Substitutions in an antibody Fv against an ArnR1-like protein

The starting design was an antibody Fv, modelled with its heavy chain resting against an ArnR1-like winged helix-turn-helix domain-containing protein from Methanobrevibacter. All structures and binding outcomes described here came from computational prediction, and none was measured.

Target sequence: MDKETIDAISYVQMSKYRMKVLIDLKEGLKIPSIIAESTGIRINHVSRTLKELKEKQLIIVLNPEKTQGRLYQITDLGKEVLKYIK

Starting design: VH: QVQLQQSGPRLVRPSQTLSLTCAISGDSITSSNVFWSWIRQSPSRGLEWLGRTYFSPYAYDDYAVSVKSRITVNPDTSRNQFTLQLNSVTPEDTALYYCARTRAIPNSPGYYFDYWGQGTLVTVSS VL: QSALTQPASVSGSPGQSITISCTGTSSDIGGYDYVSWYQQHPDKAPKVLLYEVNKRPSGVSSRFSGSKSGNTASLTISGLQAEDQADYHCSSSAIGKGLVFGGGTKLTVL

The predicted pose of the binder on its target:
């Protein structure tokens, strides 16, 4: 297991929000309001968490040109990280 | 084994609504990580992407600027199909219309069209 | 017209290699690797040959290869065959505009 994956596992495990949002995005593509609904996390916390996960390349935005309705997808790194989290 | 079968009228009068249907077999309209698109082709403009929809618990639509005021793409999960509605057509909307499955590229906002319908030539004329 | 510029036509003989260019800007081809290529035979729908500059979907011959330099992407067809006679379209995602296509290139095999 490489260093990038080990560091990402720790990064996700340090935050309940990061874990919940990353797990939620394993189920499919979602916009922030749908993530908030399915996770029970308030929308402002979802937005902050998405920024954090994106900065670590655990998720990507499929329509980055939009200011609203951005569609998020888990990356292969994000999926790999989830294998090591309970 | 994914097949897209198109249907709809081939002649539409100016100012009316163009309506086409794309039926999907070998896949589900609700499949994750794919979008369902409409593309048209004319001698003067070549291939032109019109819009796509991602169907999940909610409908997500993304339309080309050139048509966004006139276009709607609607999924129908019960029939495993999606429709194009283009309002207020003019002769410039005469084209060969295709539906296509849009494959998201892993780890990338890029995409490509991996399956296409057979095409429907729509003529807009008085 | 098209945001991406392709030559209107190219030609080659069986067994030769040919290259089709697709030129955009730093805002699309130059800045991103979202280039795809499609082959279209007469009266048929397009078929994807390459995506992400140089990746081939399953079932596409290794005779088709792709590259990018600056604002220009290239499709190379090696070992040209009569069945390669078709129209070829490039595409790229443009920031803020969705997908755009090139004007298309007619390949004639002599």
């Amino acid at each position: 297991m490489d260093k990038e994956t080990i560091d990402a596992i720790s990064y996700v495990q340090m935050s309940k929000y990061r874990m919940k949002v990353l797990i939620d995005l394993k189920e499919g593509l979602k916009i922030p309001s749908i993530i908030a609904e399915s996770t029970g996390i308030r929308i402002n916390h979802v937005s902050r968490t998405l920024k954090e996960l994106k900065e670590k390349q655990l998720i990507i935005v499929l329509n980055p040109e939009k200011t609203q309705g951005r569609l998020y997808q888990i990356t292969d790194l994000g999926k790999e990280v989830l294998k090591y989290i309970k | 084994q994914v097949q897209l079968q198109q249907s709809g009228p081939r002649l539409v009068r100016p100012s009316q609504t163009l309506s086409l249907t794309c039926a999907i077999s070998g896949d589900s309209i609700t499949s994750s990580n794919v979008f369902w698109s409409w593309i048209r082709q004319s001698p003067s403009r070549g291939l032109e992407w019109l819009g796509r929809t991602y169907f999940s618990p909610y409908a997500y639509d993304d339309y080309a600027v050139s048509v966004k005021s006139r276009i709607t793409v609607n999924p129908d999960t019960s029939r495993n199909q999606f429709t194009l509605q283009l309002n207020s057509v003019t002769p410039e909307d005469t084209a060969l219309y295709y539906c296509a499955r849009t494959r998201a590229i892993p780890n990338s906002p890029g995409y490509y069209f991996d399956y296409w319908g057979q095409g429907t030539l729509v003529t807009v004329s008085s | 017209q098209s945001a991406l510029t392709q030559p209107a036509s190219v030609s080659g003989s069986p067994g030769q290699s040919i290259t089709i260019s697709c030129t955009g800007t730093s805002s699309d081809i130059g800045g991103y690797d979202y280039v795809s290529w499609y082959q279209q035979h007469p009266d048929k729908a397009p078929k994807v040959l390459l995506y992400e500059v140089n990746k081939r979907p399953s079932g596409v011959s290794s005779r088709f290869s792709g590259s990018k330099s600056g604002n220009t992407a290239s499709l190379t067809i090696s070992g040209l065959q009569a069945e390669d006679q078709a129209d070829y379209h490039c595409s790229s995602s443009a920031i803020g505009k969705g997908l755009v296509f090139g004007g298309g290139t007619k390949l004639t095999v002599l």

Numbering runs sequentially along each chain, without an antibody scheme. Binder residues are labelled heavy or light, and all others belong to the target.

Heavy F35 lay on a hydrophobic patch formed by target L29, L62 and L71. Around it, heavy Y54 met L29, heavy Y58 met I34, and heavy Y60 covered I31 and L71. From CDR-H3, heavy P109 rested on L62 and P64, while heavy N107 hydrogen-bonded to D76. Heavy N33 added a hydrogen bond to Q73, and heavy D62 a salt bridge to K66. This design was the first running best.

1. The first variant changed Y to L at heavy position 111, a CDR-H3 site with no stable target contact. It ranked far lower than the start and could not be placed reliably on the target. Direct contacts did not explain this, though the tyrosine may have supported the loop's shape.

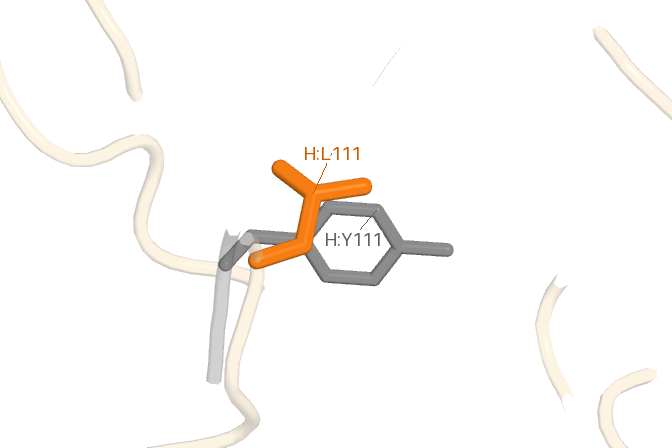
Y to L at heavy 111, overlaid on the earlier pose, with the old side chain gray, the new one orange, and no target residue (otherwise blue) near enough to draw. Throughout, dashed lines are the polar contacts of just the one model drawn; the discussion ignores those that don't recur across predictions.

2. In CDR-H2, Y to F at heavy position 58 came with Y to G at heavy 60. The former tyrosine had touched I34, while the latter had covered I31 and L71 and hydrogen-bonded to N63. Predicted binding was weaker, and the pose was uncertain. Losing a whole ring at heavy 60 was a plausible cause, but was not tested alone.

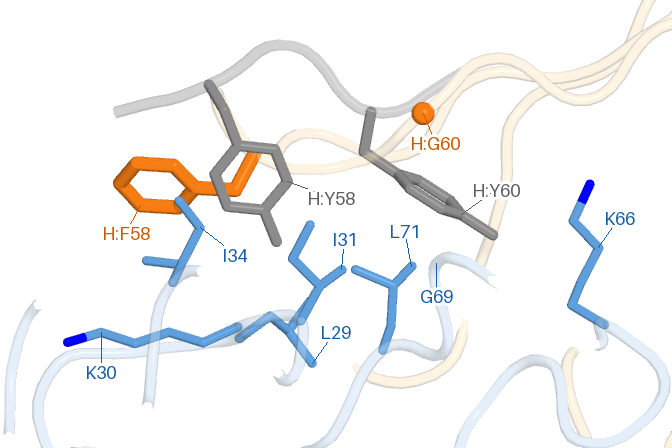
Y to F at heavy 58 and Y to G at heavy 60, with target residues including I31, I34 and L71.

3. This variant combined P to L at heavy position 57, Y to W at heavy 58 and G to D at light 96. The proline had lacked a steady contact, the tyrosine had touched I34, and the glycine had grazed E65. The calculation favored the set, which became the running best. Heavy W58 spread across L29, K30, I31, I34 and L71 and hydrogen-bonded to the L29 backbone. Light D96 bonded to E65, backbone to backbone, while heavy L57 found no regular partner. The larger ring probably suited the hydrophobic surface, although its share was not isolated.

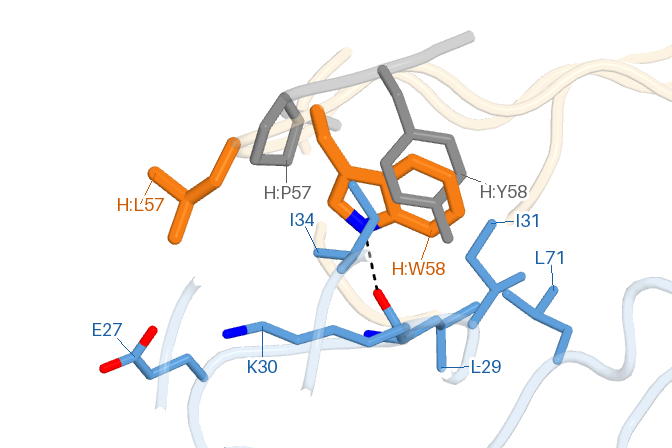
Y to W at heavy 58 and P to L at heavy 57, with target E27, L29, K30, I31, I34 and L71.

4. Next came R to K at heavy position 52, Y to D at heavy 54 and D to S at light 96. The arginine had brushed L62, N63 and E65, the tyrosine had lain on L29 and bonded to its backbone, and the aspartate had bonded to the E65 backbone. The variant was strongly disfavored, with no dependable pose. Putting a charge beside hydrophobic L29 may have contributed.

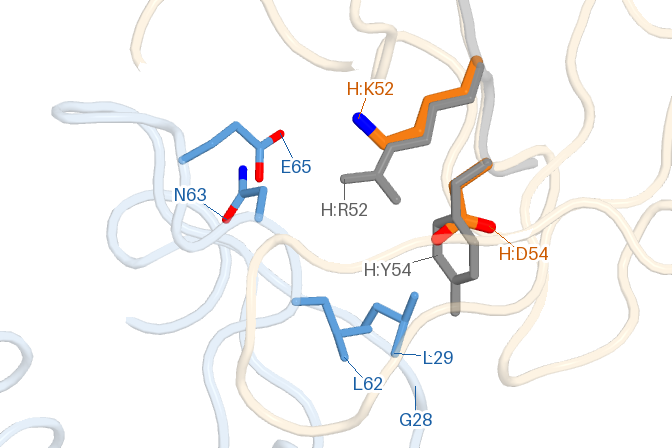
Y to D at heavy 54 and R to K at heavy 52, overlaid on the earlier pose, with target G28, L29, L62, N63 and E65.

5. S to Y at light position 93 enlarged a CDR-L3 residue that had only skimmed E65. The ranking was essentially unchanged, so serine stayed. The tyrosine hydrogen-bonded to E65, perhaps gaining little over the water that could otherwise satisfy that glutamate.

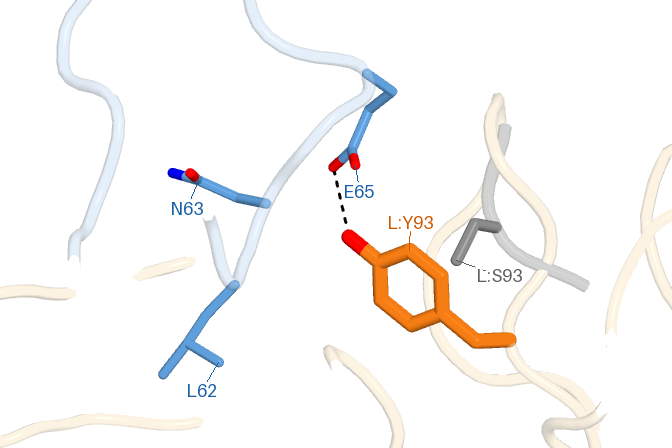
S to Y at light 93, with target L62, N63 and E65.

6. D to Y at light position 96 replaced the residue whose backbone had bonded to E65. Predicted binding held about level, and aspartate was kept. The tyrosine made only faint contact with E65, suggesting that neither that bond nor the negative charge was essential.

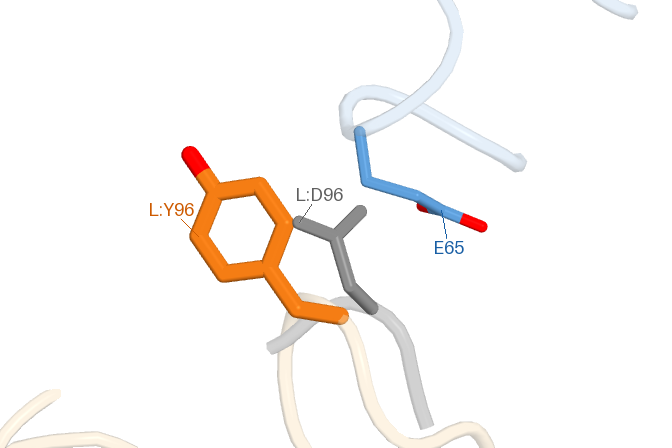
D to Y at light 96, with the old binder overlaid on the new pose beside target E65.

7. R to Q at heavy position 52 was joined by Y to F at light 32 and G to V at light 98. The arginine had lightly met L62, N63 and E65, the tyrosine had rested on E65, and the glycine had grazed it. This variant ranked lower. Light F32 lay against P64 and E65, and light V98 brushed E65 and K66, but heavy Q52 had no steady contact and heavy Y60 lost its bond to N63. Losses along this target loop may have outweighed the gains.

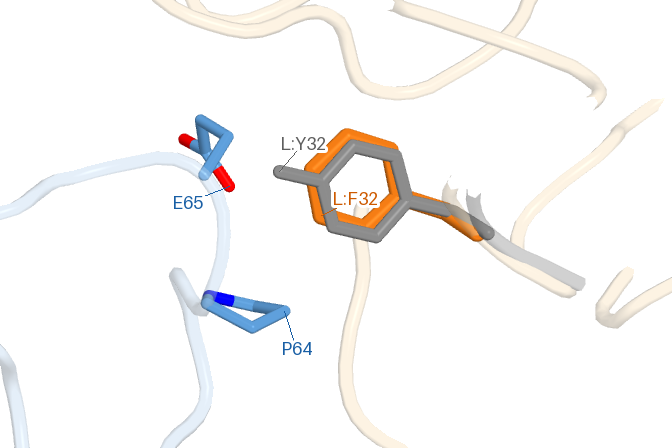
Y to F at light 32, with target P64 and E65.

8. In CDR-H3, I to R at heavy position 105 replaced a residue that had scarcely reached Q73. Predicted binding was stronger, giving a new running best. Heavy R105 made a backbone hydrogen bond with Q73, and heavy P106 settled on D76, although heavy Y54 and Y60 lost their bonds to L29 and N63. No new salt bridge appeared, so the benefit may have come from how the loop sat.

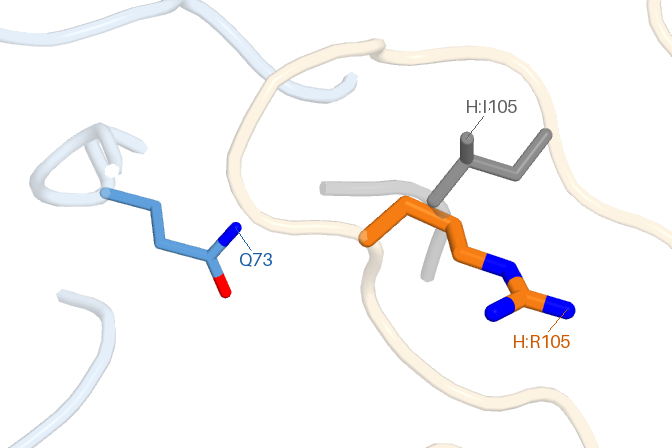
I to R at heavy 105, with target Q73.

9. F to W at heavy position 35 was paired with G to K at light 98. The phenylalanine had sat on L29, L62 and L71, and the glycine had skimmed E65 and K66. The pair ranked far below the running best and yielded no trustworthy pose. Either larger side chain could have crowded the interface.

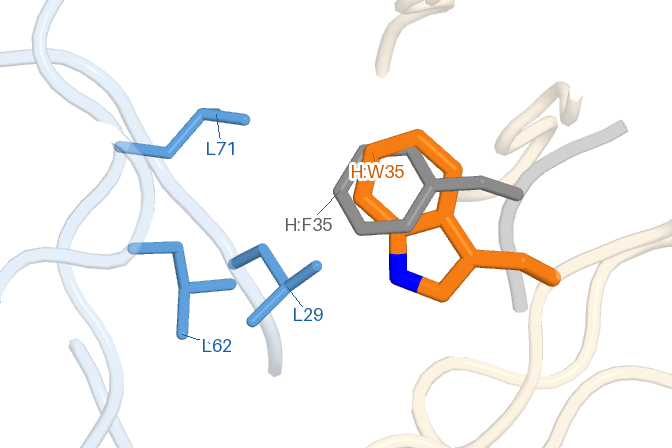
F to W at heavy 35, with target L29, L62 and L71.

10. Y to F at heavy position 54 accompanied S to N at heavy 108. The tyrosine had rested on L29, and the serine had brushed I60 and L62. The calculation disfavored this variant. Heavy F54 reached both L29 and L71, heavy N108 kept the same faint contacts, and heavy L57 met E27, so the contacts offered no clear explanation.

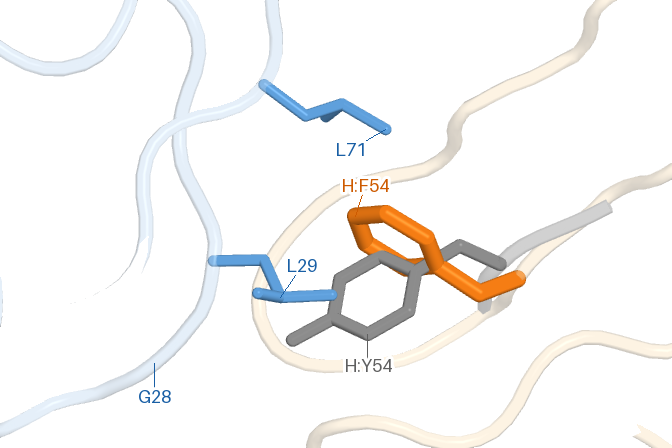
Y to F at heavy 54, with target G28, L29 and L71.

11. Here the substitutions were S to H at heavy position 32, P to H at heavy 106 and S to N at light 93. Heavy S32 had grazed E27, G28 and L29, the proline had leaned on D76, and light S93 had grazed E65. Predicted binding was much weaker. Light N93 hydrogen-bonded to E65, but heavy H32 only brushed E27, and heavy H106 sat loosely near D76 and its neighbours. Losing proline's rigidity may have unsettled CDR-H3.

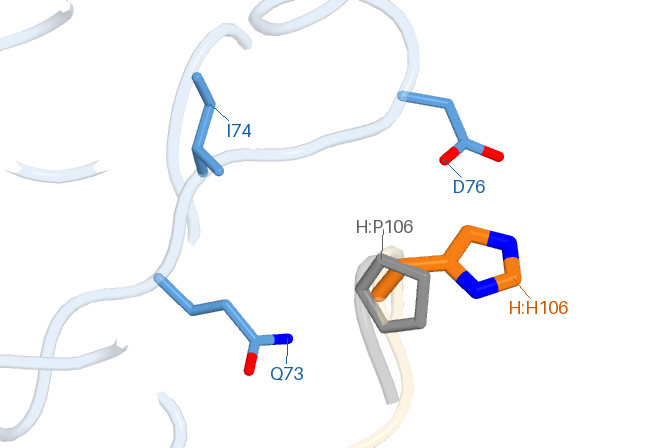
P to H at heavy 106, with target Q73, I74 and D76.

12. S to N at heavy position 32 came with Y to L at light 34. The serine had skimmed E27, G28 and L29, and the tyrosine had pressed against P64. The variant ranked higher, and both substitutions were carried forward. Heavy N32 lay against E27 and G28 and hydrogen-bonded to the E27 backbone. Heavy L57 also met E27, while light L34 hardly reached P64. The short amide plausibly suited the backbone at this helix end, though the two substitutions were never separated.

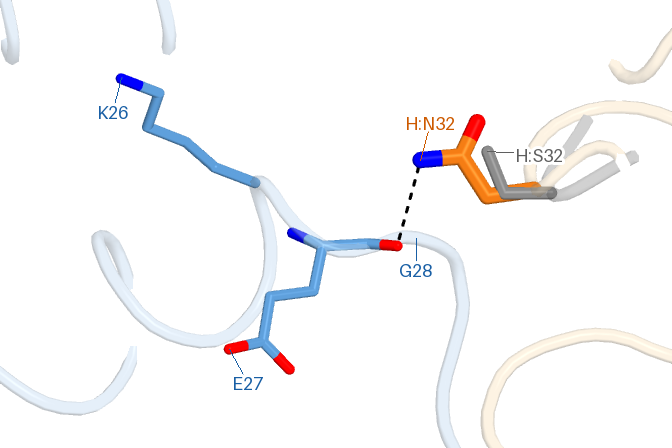
S to N at heavy 32, with target K26, E27 and G28.

13. I to K at light position 95 put a charge where isoleucine had brushed E65 and T67. The calculation showed no clear preference, and isoleucine remained. The lysine was just as peripheral, and new CDR-H3 contacts with L62, E65 and T75 brought no evident benefit.

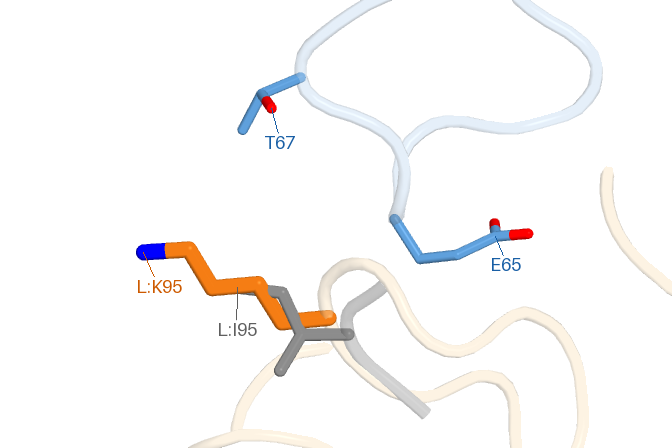
I to K at light 95, with target E65 and T67.

14. A to Y at heavy position 104 enlarged a CDR-H3 residue in faint contact with L29, L62 and Q73. It ranked lower. The tyrosine lay on L62 and new polar contacts formed elsewhere, but heavy F35 lost L62, and heavy N32 no longer nestled against E27 and G28. The added bulk probably displaced well-seated neighbours.

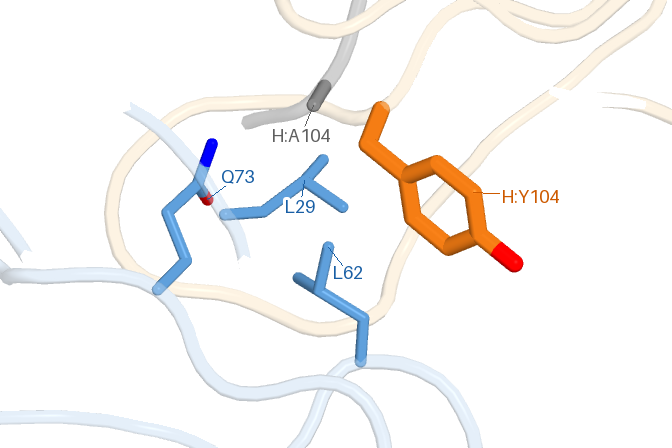
A to Y at heavy 104, with target L29, L62 and Q73.

15. W to F at heavy position 58 was combined with D to G at light 96. The tryptophan had covered the patch around I31 and bonded to the L29 backbone, while the aspartate by now bonded to both E65 and T67. Predicted binding weakened. Heavy F58 covered the same residues without the hydrogen bond, and light G96 kept E65 but lost T67. Packing around E27 also loosened. The missing indole NH was one plausible cause among these.

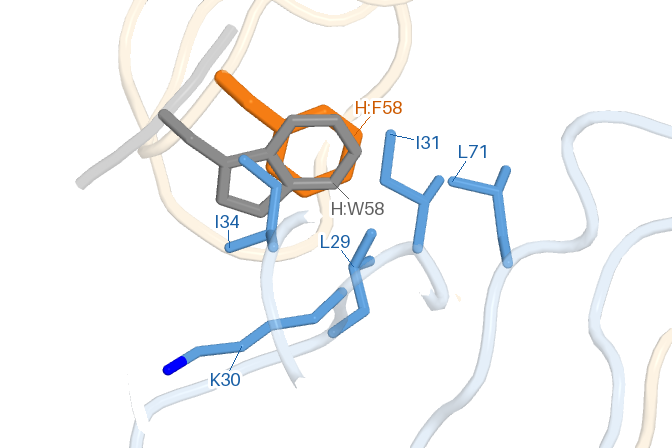
W to F at heavy 58, with target L29, K30, I31, I34 and L71.

16. This variant carried Y to I at heavy position 54, R to I at heavy 105 and G to K at light 98. The old residues had, respectively, rested on L29, bonded with Q73, and grazed E65 and K66. The calculation strongly disfavored it, leaving the pose unresolved. Undoing the earlier arginine gain probably contributed, and either other substitution could have added to the loss.

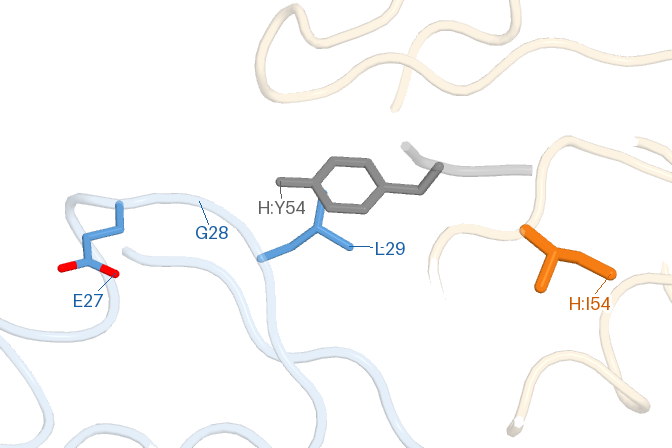
Y to I at heavy 54, overlaid on the earlier pose, with target E27, G28 and L29.

17. W to L at heavy position 58 came with A to Y at light 94 and D to Q at light 96. The tryptophan had spanned the patch around I31, the alanine had brushed E65, and the aspartate had held E65 and T67. The variant ranked far lower, with no reliable placement. Leucine may have been too small to replace the indole, though the light substitutions could also have interfered.

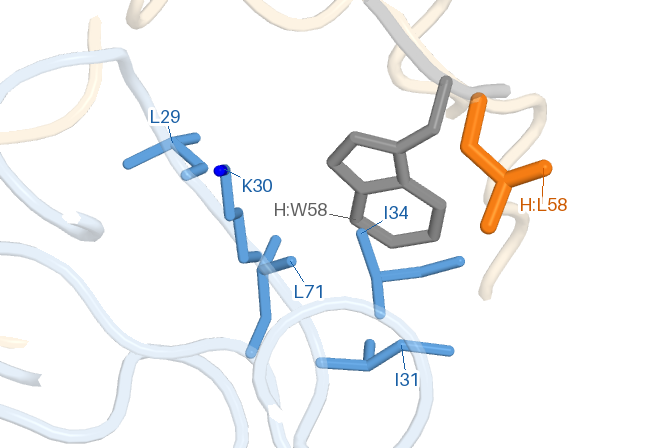
W to L at heavy 58, with target L29, K30, I31, I34 and L71.

The overall best was variant 12, which ranked far above the start and had a confidently predicted interface. It carried heavy N32, L57, W58 and R105, with light L34 and D96.

Final design: VH: QVQLQQSGPRLVRPSQTLSLTCAISGDSITSNNVFWSWIRQSPSRGLEWLGRTYFSLWAYDDYAVSVKSRITVNPDTSRNQFTLQLNSVTPEDTALYYCARTRARPNSPGYYFDYWGQGTLVTVSS VL: QSALTQPASVSGSPGQSITISCTGTSSDIGGYDLVSWYQQHPDKAPKVLLYEVNKRPSGVSSRFSGSKSGNTASLTISGLQAEDQADYHCSSSAIDKGLVFGGGTKLTVL

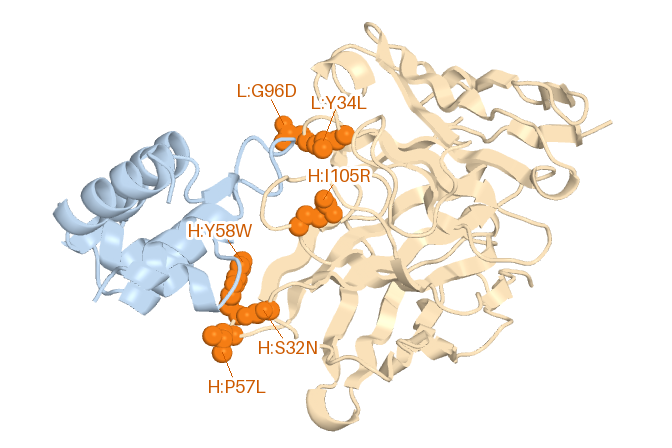
The final complex, with the target pale blue, the binder pale orange, and side chains that differ from the start as orange spheres.

The predictions favored aromatic cover over the target's hydrophobic surface at L29, I31, I34, L62 and L71. Heavy F35, Y54, W58 and Y60 supplied it, with the tryptophan offering both breadth and a hydrogen bond to the target backbone. Around that core, the preferred design hydrogen-bonded through heavy N32 to E27, heavy R105 to Q73 and heavy N107 to D76. It also kept prolines at heavy 106 and 109 and an acid at heavy 62 opposite K66. Light 93, 95 and 96, near E65, tolerated single substitutions without gain.

The clearest things to avoid were tyrosine's bulk at heavy 104 and leucine in place of heavy Y111, even though that residue had no steady target contact at the start. Removing core rings, enlarging heavy F35, and replacing heavy R52 or light G98 were disfavored too, but were tested only in combinations. Added contacts alone did not ensure stronger predicted binding.